A proline set in a strand, with tyrosines and a methionine around it, is the landmark of this site on TsaE, a tRNA threonylcarbamoyladenosine biosynthesis protein from Desulfuromonadales. The binder is a helical miniprotein of 67 residues. All structures and effects on binding described here are computed, not measured.

Target sequence: MLSWTLETTSPERTRELGKALGRLLGPSSVVLLHGELGAGKTCFTQGLARGLEVAEDEPVTSPSYTLMNPYAGRLPLYHFDLYRLVSVEDLVDLGFDDYFHGNGVTVVEWADRFPQLVLEGLRVRLEHTADDSRRITLEADGEPYGQLLDSLRRDWTIVGDAE

Starting binder: SNEKLWLEAIEELIRLLKAVGYTEEERKDIKYRLKNMMKIMIAQGKTLEEFKEMLAREYKVLKKLKQ

In silico complex, binder last:
């Protein structure tokens, strides 16, 4: 499976999609979030954190003054935002690769600012369509993300039909 | 493990960030985030020395971002 596109009509549905994905993610998973400012990347990450069992009272926010916010859950969640990144060398200095190959989940916002960063992961693009509506495109280039995407699609379709 | 020593290492980093020009609001956010990393690393069985090495890398990057 290479690509799946869907629409959500509320922030709550966007968070629920993130939660459904977070329930499926295993160690060393990488999620690459793309979209304009305000497109819902952080909303999706909030849902993903809940699927990783990050505590409900933990504020999940995009890094404002740093490159990464860590969260404890059933797996560690490392939420990177590369918006303020000046040089890729700063990621190397931070030990960026250790997070990708660690036992946690890494979510990266704004990775496409640096095309020289060749990151493998599940790509999630959020596009604003109207008011609270988003078009969300998920893309996987190979395994394990192809099987992950298929599982998410099945889970989302089954839950949606039952409700 | 002795959480007090880990918290003291965080406070030392926060003091250095004040000298670099981080505001009180920024330092509070950074401190909260470093406490989350501390919880993760303790749960992973990491040592205080490994935590201090991570803090040193974080400081280097935070200093550059402020410039």
């Amino acid at each position: 499976m290479l690509s799946w596109t869907l629409e959500t009509t509320s922030p709550e549905r966007t968070r629920e999609l993130g939660k459904a994905l977070g329930r499926l993610l295993g160690p060393s998973s990488v999620v690459l979030l793309h979209g304009e400012l305000g497109a819902g990347k952080t909303c999706f990450t909030q849902g993903l954190a809940r699927g990783l069992e990050v505590a409900e009272d933990e504020p999940v926010t995009s890094p404002s003054y740093t490159l990464m916010n860590p969260y404890a859950g059933r797996l560690p969640l490392y939420h990177f935002d590369l918006y303020r990144l000046v040089s890729v060398e700063d990621l190397v200095d931070l030990g960026f690769d250790d997070y990708f190959h660690g036992n946690g989940v890494t979510v990266v916002e704004w990775a496409d600012r640096f095309p020289q960063l060749v990151l493998e992961g599940l790509r999630v693009r959020l596009e604003h369509t109207a008011d609270d509506s988003r078009r969300i495109t998920l893309e996987a280039d190979g395994e394990p993300y192809g099987q992950l995407l298929d599982s998410l699609r099945r889970d989302w379709t089954i839950v949606g039909d039952a409700e | 493990s002795n959480e007090k020593l880990w918290l003291e290492a965080i406070e030392e980093l926060i003091r250095l960030l004040k000298a670099v020009g981080y505001t009180e609001e920024e330092r509070k956010d950074i401190k909260y985030r470093l406490k989350n990393m501390m919880k993760i690393m303790i749960a992973q069985g990491k040592t205080l020395e490994e935590f201090k090495e991570m803090l040193a890398r974080e400081y280097k990057v935070l200093k550059k971002l402020k410039q």

Binder helix 2 crosses that proline, target P70, touching it with R33, N36, M37 and I40. Helix 3 lies against target L94 and offers K60 and K64 to the target's acidic D90 and D93. Each mutant is made from the template, meaning the best design so far, and substitutions always refer to the binder.

## Mutant 1: L34Q

L34, in helix 2, has no steady contact with the target. It is L34Q that is evaluated, and the result is a predicted tighter binder than the starting design, so it becomes the template. Q34 makes no steady contact either, but binder L65 now meets target R84, while binder L62 leaves target T66. The effect may be indirect, perhaps a shift in how the helices sit together.

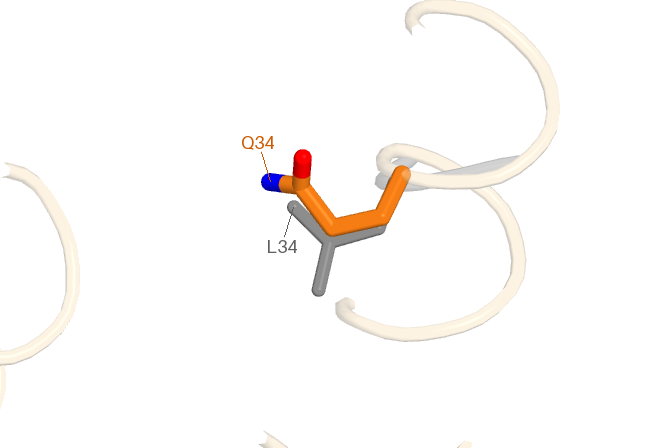
Close-up of L34Q, with the old side chain gray and the new one orange; target residues, blue in close-ups, are too distant to be drawn here. In every panel, a dashed line is a polar contact in that particular model; the text follows the consensus of the predictions, so the two can differ.

## Mutant 2: R33N

R33, in helix 2, hydrogen-bonds to target T61, N69 and Y71 and rests against T66. With R33N, predicted binding comes out about equal to the template's, and the template stays. The asparagine bonds to target T66, N69 and the M68 backbone, while binder I30 loses touch with target Y65 and T66. One polar network seems to replace another.

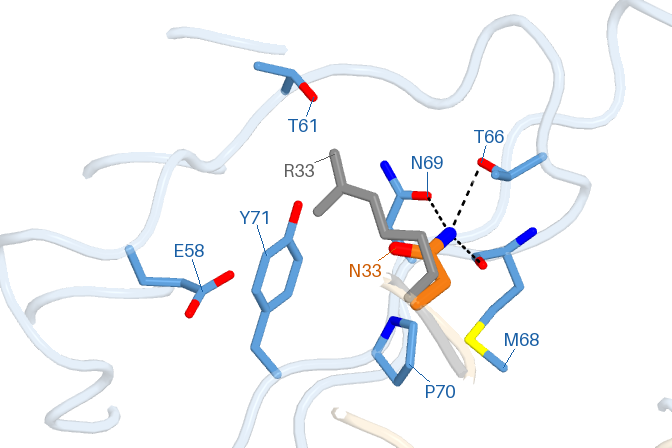
R33N, with target T61, T66, M68, N69 and Y71.

## Mutant 3: N36Q

N36, in helix 2, hydrogen-bonds to target E58 and the backbone of P70. N36Q lengthens it: modelled binding holds steady, and the substitution is not kept. Q36 only grazes those partners, while binder R33 gains packing against target Y71 and binder L65 against target L85. Either the original bonds are worth little or these gains offset them.

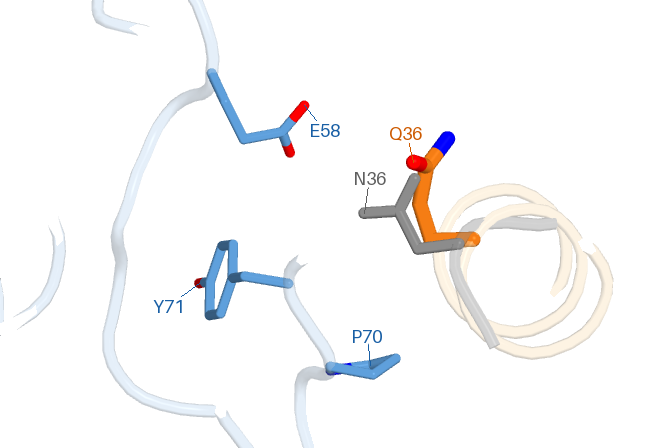
N36Q beside target E58, P70 and Y71.

## Mutant 4: M37E

M37, in helix 2, nestles among target P70, Y78 and Y99. Introducing M37E lowers the predicted affinity, so methionine stays. The glutamate retains P70 but loses both tyrosines. A flexible, nonpolar side chain can mould itself to aromatic rings, whereas a carboxylate probably pays to shed water here and finds no positive partner.

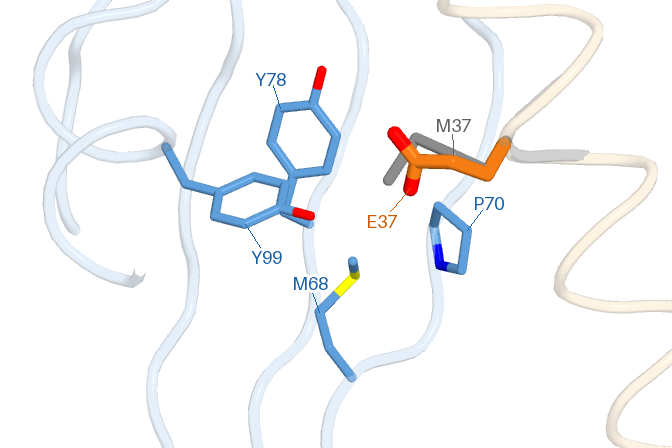
M37E, with target M68, P70, Y78 and Y99.

## Mutant 5: R15K and L16K

R15 and L16 sit in helix 1, neither in steady contact with the target. The R15K, L16K mutant is predicted to be as good a binder as the template and is not carried forward. Neither lysine engages the target, which probably explains the indifference. Binder L65 loses target R84 at no evident net cost.

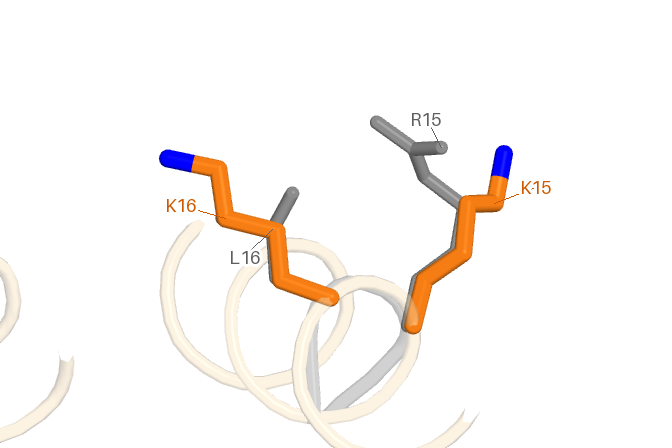
R15K and L16K, with no target residue near enough to draw.

## Mutant 6: L65F

Binder L65, in helix 3, leans on target L67 and R84. The substitution under evaluation is L65F, and the mutant is expected to bind as tightly as the template, which is retained. Phenylalanine touches the same residues, so its extra bulk apparently finds nothing more to use.

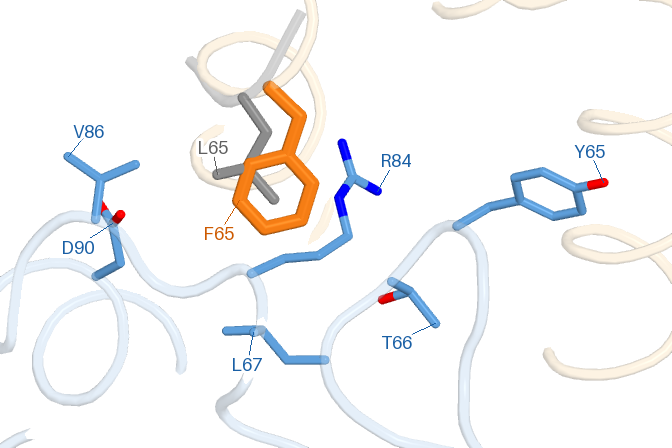
L65F among target Y65, T66, L67, R84, V86 and D90.

## Mutant 7: E58K

The binder's E58, in helix 3, only brushes target T66 and L94. With E58K, computed binding comes out stronger, and this mutant becomes the template. K58 hydrogen-bonds to the backbone of target T66. Binder D29, K64 and L65 gain packing against target T66, D90 and L85 respectively, while binder N36 leaves target P70 and binder R57 leaves target L94. Lysine can donate to a backbone carbonyl, as glutamate cannot, and its charge probably suits the acidic surface facing helix 3.

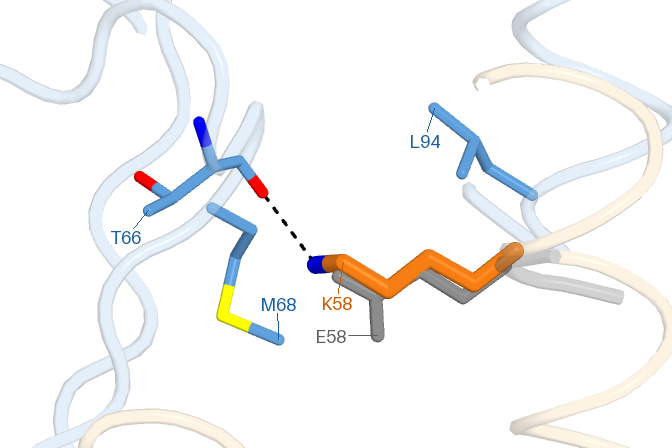
Binder E58K, with target T66, M68 and L94.

## Mutant 8: E26A and R33K

In helix 2, E26 lies against target Y65, while R33 now forms a salt bridge with target E58 and hydrogen bonds with T61 and N69. E26A and R33K go in together: predicted binding holds level, and neither is kept. A26 still reaches target Y65. K33 loses the polar links but stays against target T66, N69 and P70, which suggests that packing may suffice here.

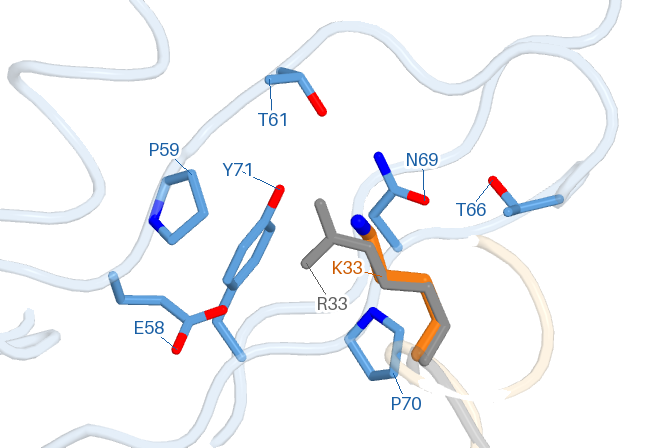
R33K, with target E58, T61, T66, N69 and P70.

## Mutant 9: Y32W

Y32, in helix 2, both touches and hydrogen-bonds to target E58. Introducing Y32W reduces the modelled affinity, so tyrosine remains. Tryptophan covers target E58 and P59 without that bond. Binder R33 also loses its salt bridge to target E58, although binder R33 and N36 gain hydrogen bonds elsewhere. The missing tyrosine hydroxyl is the likelier cause, since mutant 8 tolerates losing the same bridge.

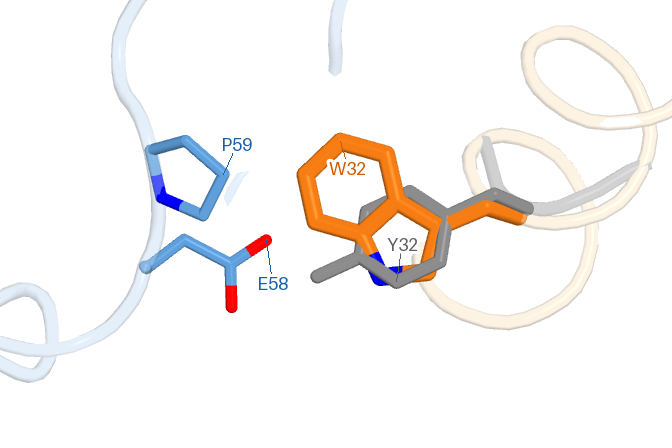
Y32W beside target E58 and P59.

## Mutant 10: R33N

R33N returns on a template carrying K58, where the arginine links to target E58, T61 and N69. The mutant is again predicted to be as good a binder as the template, which is unchanged. N33 keeps a hydrogen bond to target N69 and contact with T66 and P70, while binder D29 leaves target T66. The long reach of arginine appears dispensable.

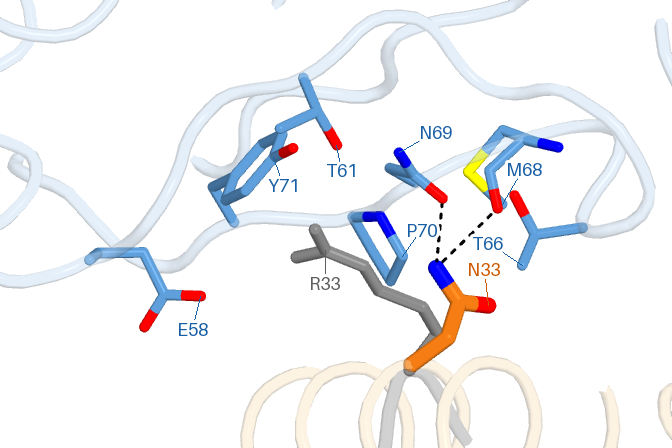
R33N, with target E58, T61, T66, N69 and P70.

## Mutant 11: N36K

In this template, N36 holds only its hydrogen bond to target E58. It is N36K that is tested, and the result is modelled to bind as tightly as the template, so asparagine stays. Lysine turns the bond into a salt bridge. Such pairs often add little where water competes for both charges, as it may here.

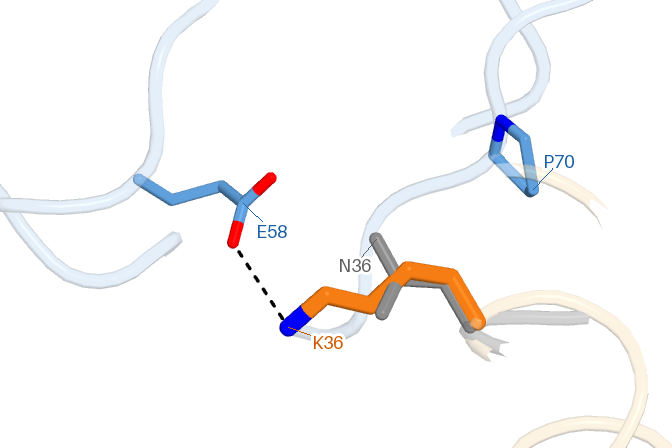
N36K beside target E58 and P70.

## Mutant 12: N36P and Q44L

N36 bonds to target E58, and Q44, further along helix 2, hydrogen-bonds to target Y78 and N103. With N36P and Q44L, predicted binding comes out far weaker, and both are discarded. The hydrogen bonds vanish, leaving P36 against target P70 and L44 against target N103, and binder I40 loses target P70 and Y71. Proline may distort the helix, and leucine cannot replace an amide's bonds, but their shares of the loss cannot be separated.

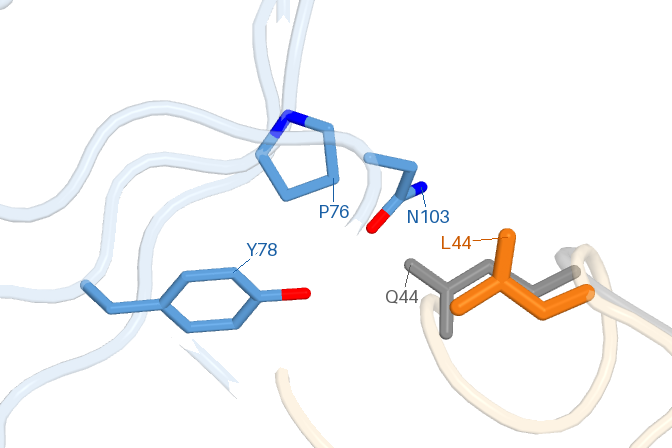
Q44L, with target P76, Y78 and N103.

## Mutant 13: R15K

R15, in helix 1, still has no lasting target contact. R15K is now made alone: computed binding holds steady, and the template stands. Lysine preserves the charge and likewise stays off the target, consistent with mutant 5.

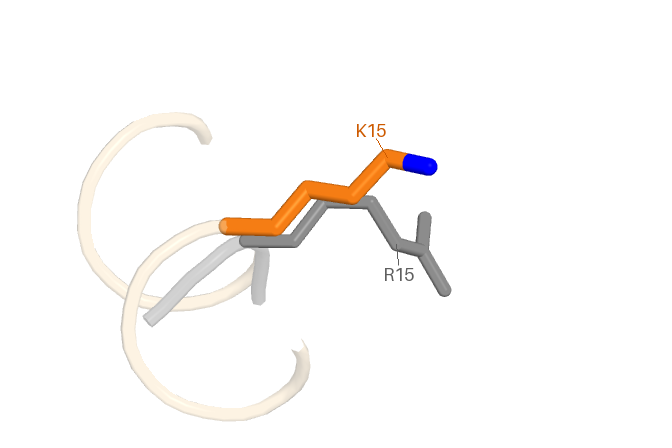
R15K, with no target residue within drawing distance.

## Mutant 14: Q44W

Q44 offers its amide to target Y78 and N103. Introducing Q44W sharply lowers the predicted affinity, and it is dropped. The binder adopts a different pose, with W44 against target M68, F80, L94 and Y99 and bonded to the T66 backbone. These contacts belong to another arrangement, so they are not additions to the old interface. The large ring probably fits poorly where glutamine sits.

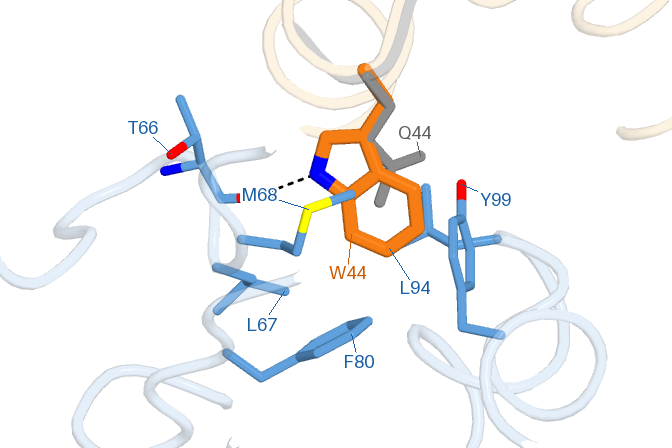
Q44W, with the old binder laid onto the new pose, near target T66, M68, F80, L94 and Y99.

## Mutant 15: Y22F and I40L

Y22, in a binder loop, skims target R84, while I40 in helix 2 contacts target P70, Y71, A72 and P76. The Y22F, I40L mutant is predicted to be a better binder and becomes the template. F22 settles against target Y65, and L40 keeps the isoleucine's partners except P76. Binder M37 gains target M68, and binder L65 trades target L67 for Y65. Binder R57 loses a salt bridge to target D98, and binder K64 its packing against target D90. Better nonpolar packing around target Y65 and M68 may outweigh these losses, though neither substitution can be credited alone.

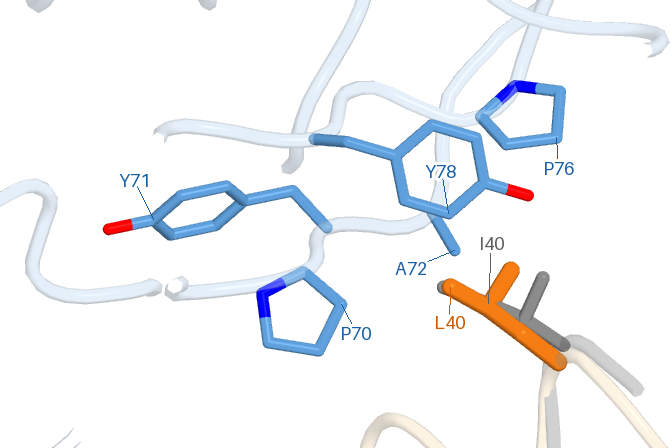
I40L, with target P70, Y71, A72, P76 and Y78.

## Mutant 16: V61F

V61, in helix 3, fits among target L67, D90 and L94. V61F is evaluated here, and the result is predicted to be a far looser binder, so valine stays. The ring keeps those neighbours and adds target L85, but on helix 2, binder D29 and R33 lose target T66, and R33 its bond to the target's P59 backbone. The bulk plausibly wedges the binder out of its seat.

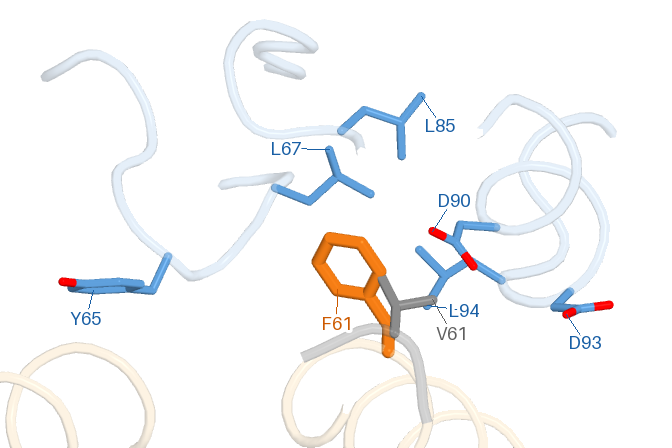
V61F among target L67, L85, D90, D93 and L94.

## Mutant 17: K58H and V61R

In helix 3, K58 bonds to the backbone of target T66, and V61 contacts target L67, D90 and L94. With K58H and V61R, modelled binding comes out far weaker, and neither is adopted. H58 gives up the bond and touches target L94. R61 bonds to the backbone of target Y65 and T66, while binder D29 and R33 again lose contacts. Crowding at position 61 would match mutant 16, but losing the lysine may also contribute.

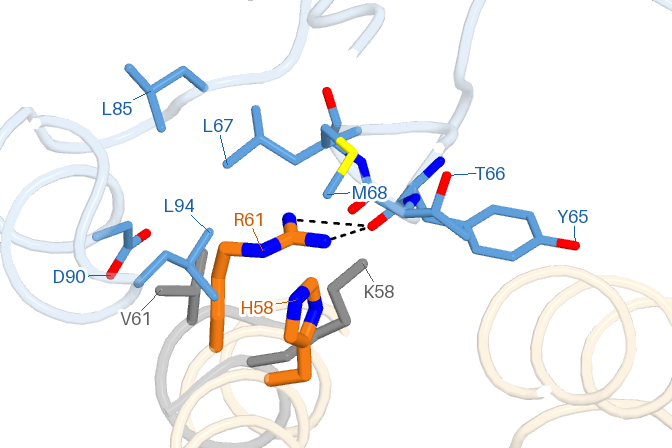
K58H and V61R, with target Y65, T66, L67, D90 and L94.

## Mutant 18: L65F

Binder L65 now rests on target Y65 and R84. L65F is repeated in this setting: predicted binding deteriorates, and leucine is retained. F65 adds target L67, while binder Y32 loses its packing against target E58. The contacts do not clearly explain the contrast with the neutral mutant 6. Possibly there is less room now that binder F22 also touches target Y65.

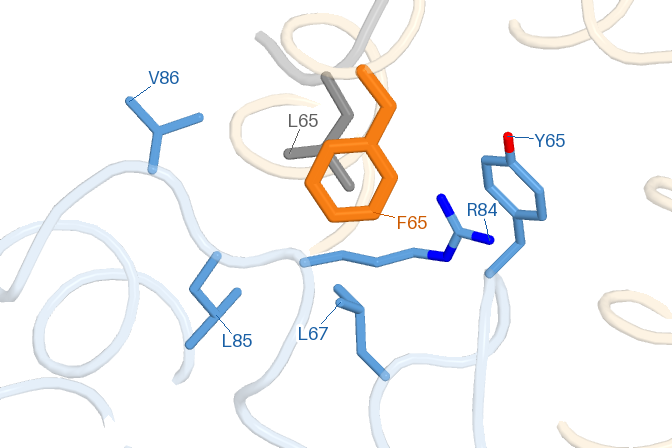
L65F, with target Y65, L67, R84, L85 and V86.

## The resulting design

The best design overall is mutant 15, which carries Y22F, L34Q, I40L and E58K and is predicted to bind far better than the start.

Final binder: SNEKLWLEAIEELIRLLKAVGFTEEERKDIKYRQKNMMKLMIAQGKTLEEFKEMLARKYKVLKKLKQ

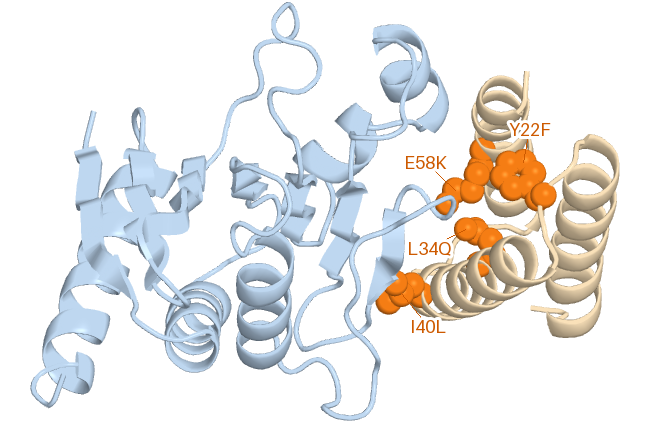
The final complex, with the target pale blue, the binder pale orange and side chains that differ from the start as orange spheres.

## What the target asks of a binder

Along binder helix 2, the predictions favor a nonpolar centre with polar flanks. M37 and L40 cover the patch around target P70, while binder Y32 and Q44 hydrogen-bond to target E58 and Y78. Binder positions 33 and 36 accept the other polar side chains tried, and glutamine is preferred to leucine at 34 despite making no steady contact.

Along helix 3, they favor lysine at 58 to reach the target's T66 backbone and a small nonpolar residue at 61, with binder K60 and K64 paired to target D93 and D90. Binder L65 and the loop residue F22 enclose target Y65, although F22 is supported only in combination with L40.

The predictions argue against a negative charge at binder position 37, tryptophan at 32 or 44, bulk at 61, proline at 36 together with leucine at 44, and phenylalanine at 65 once F22 and L40 are present. On this surface, a larger side chain can touch more of the target and still lower the predicted affinity.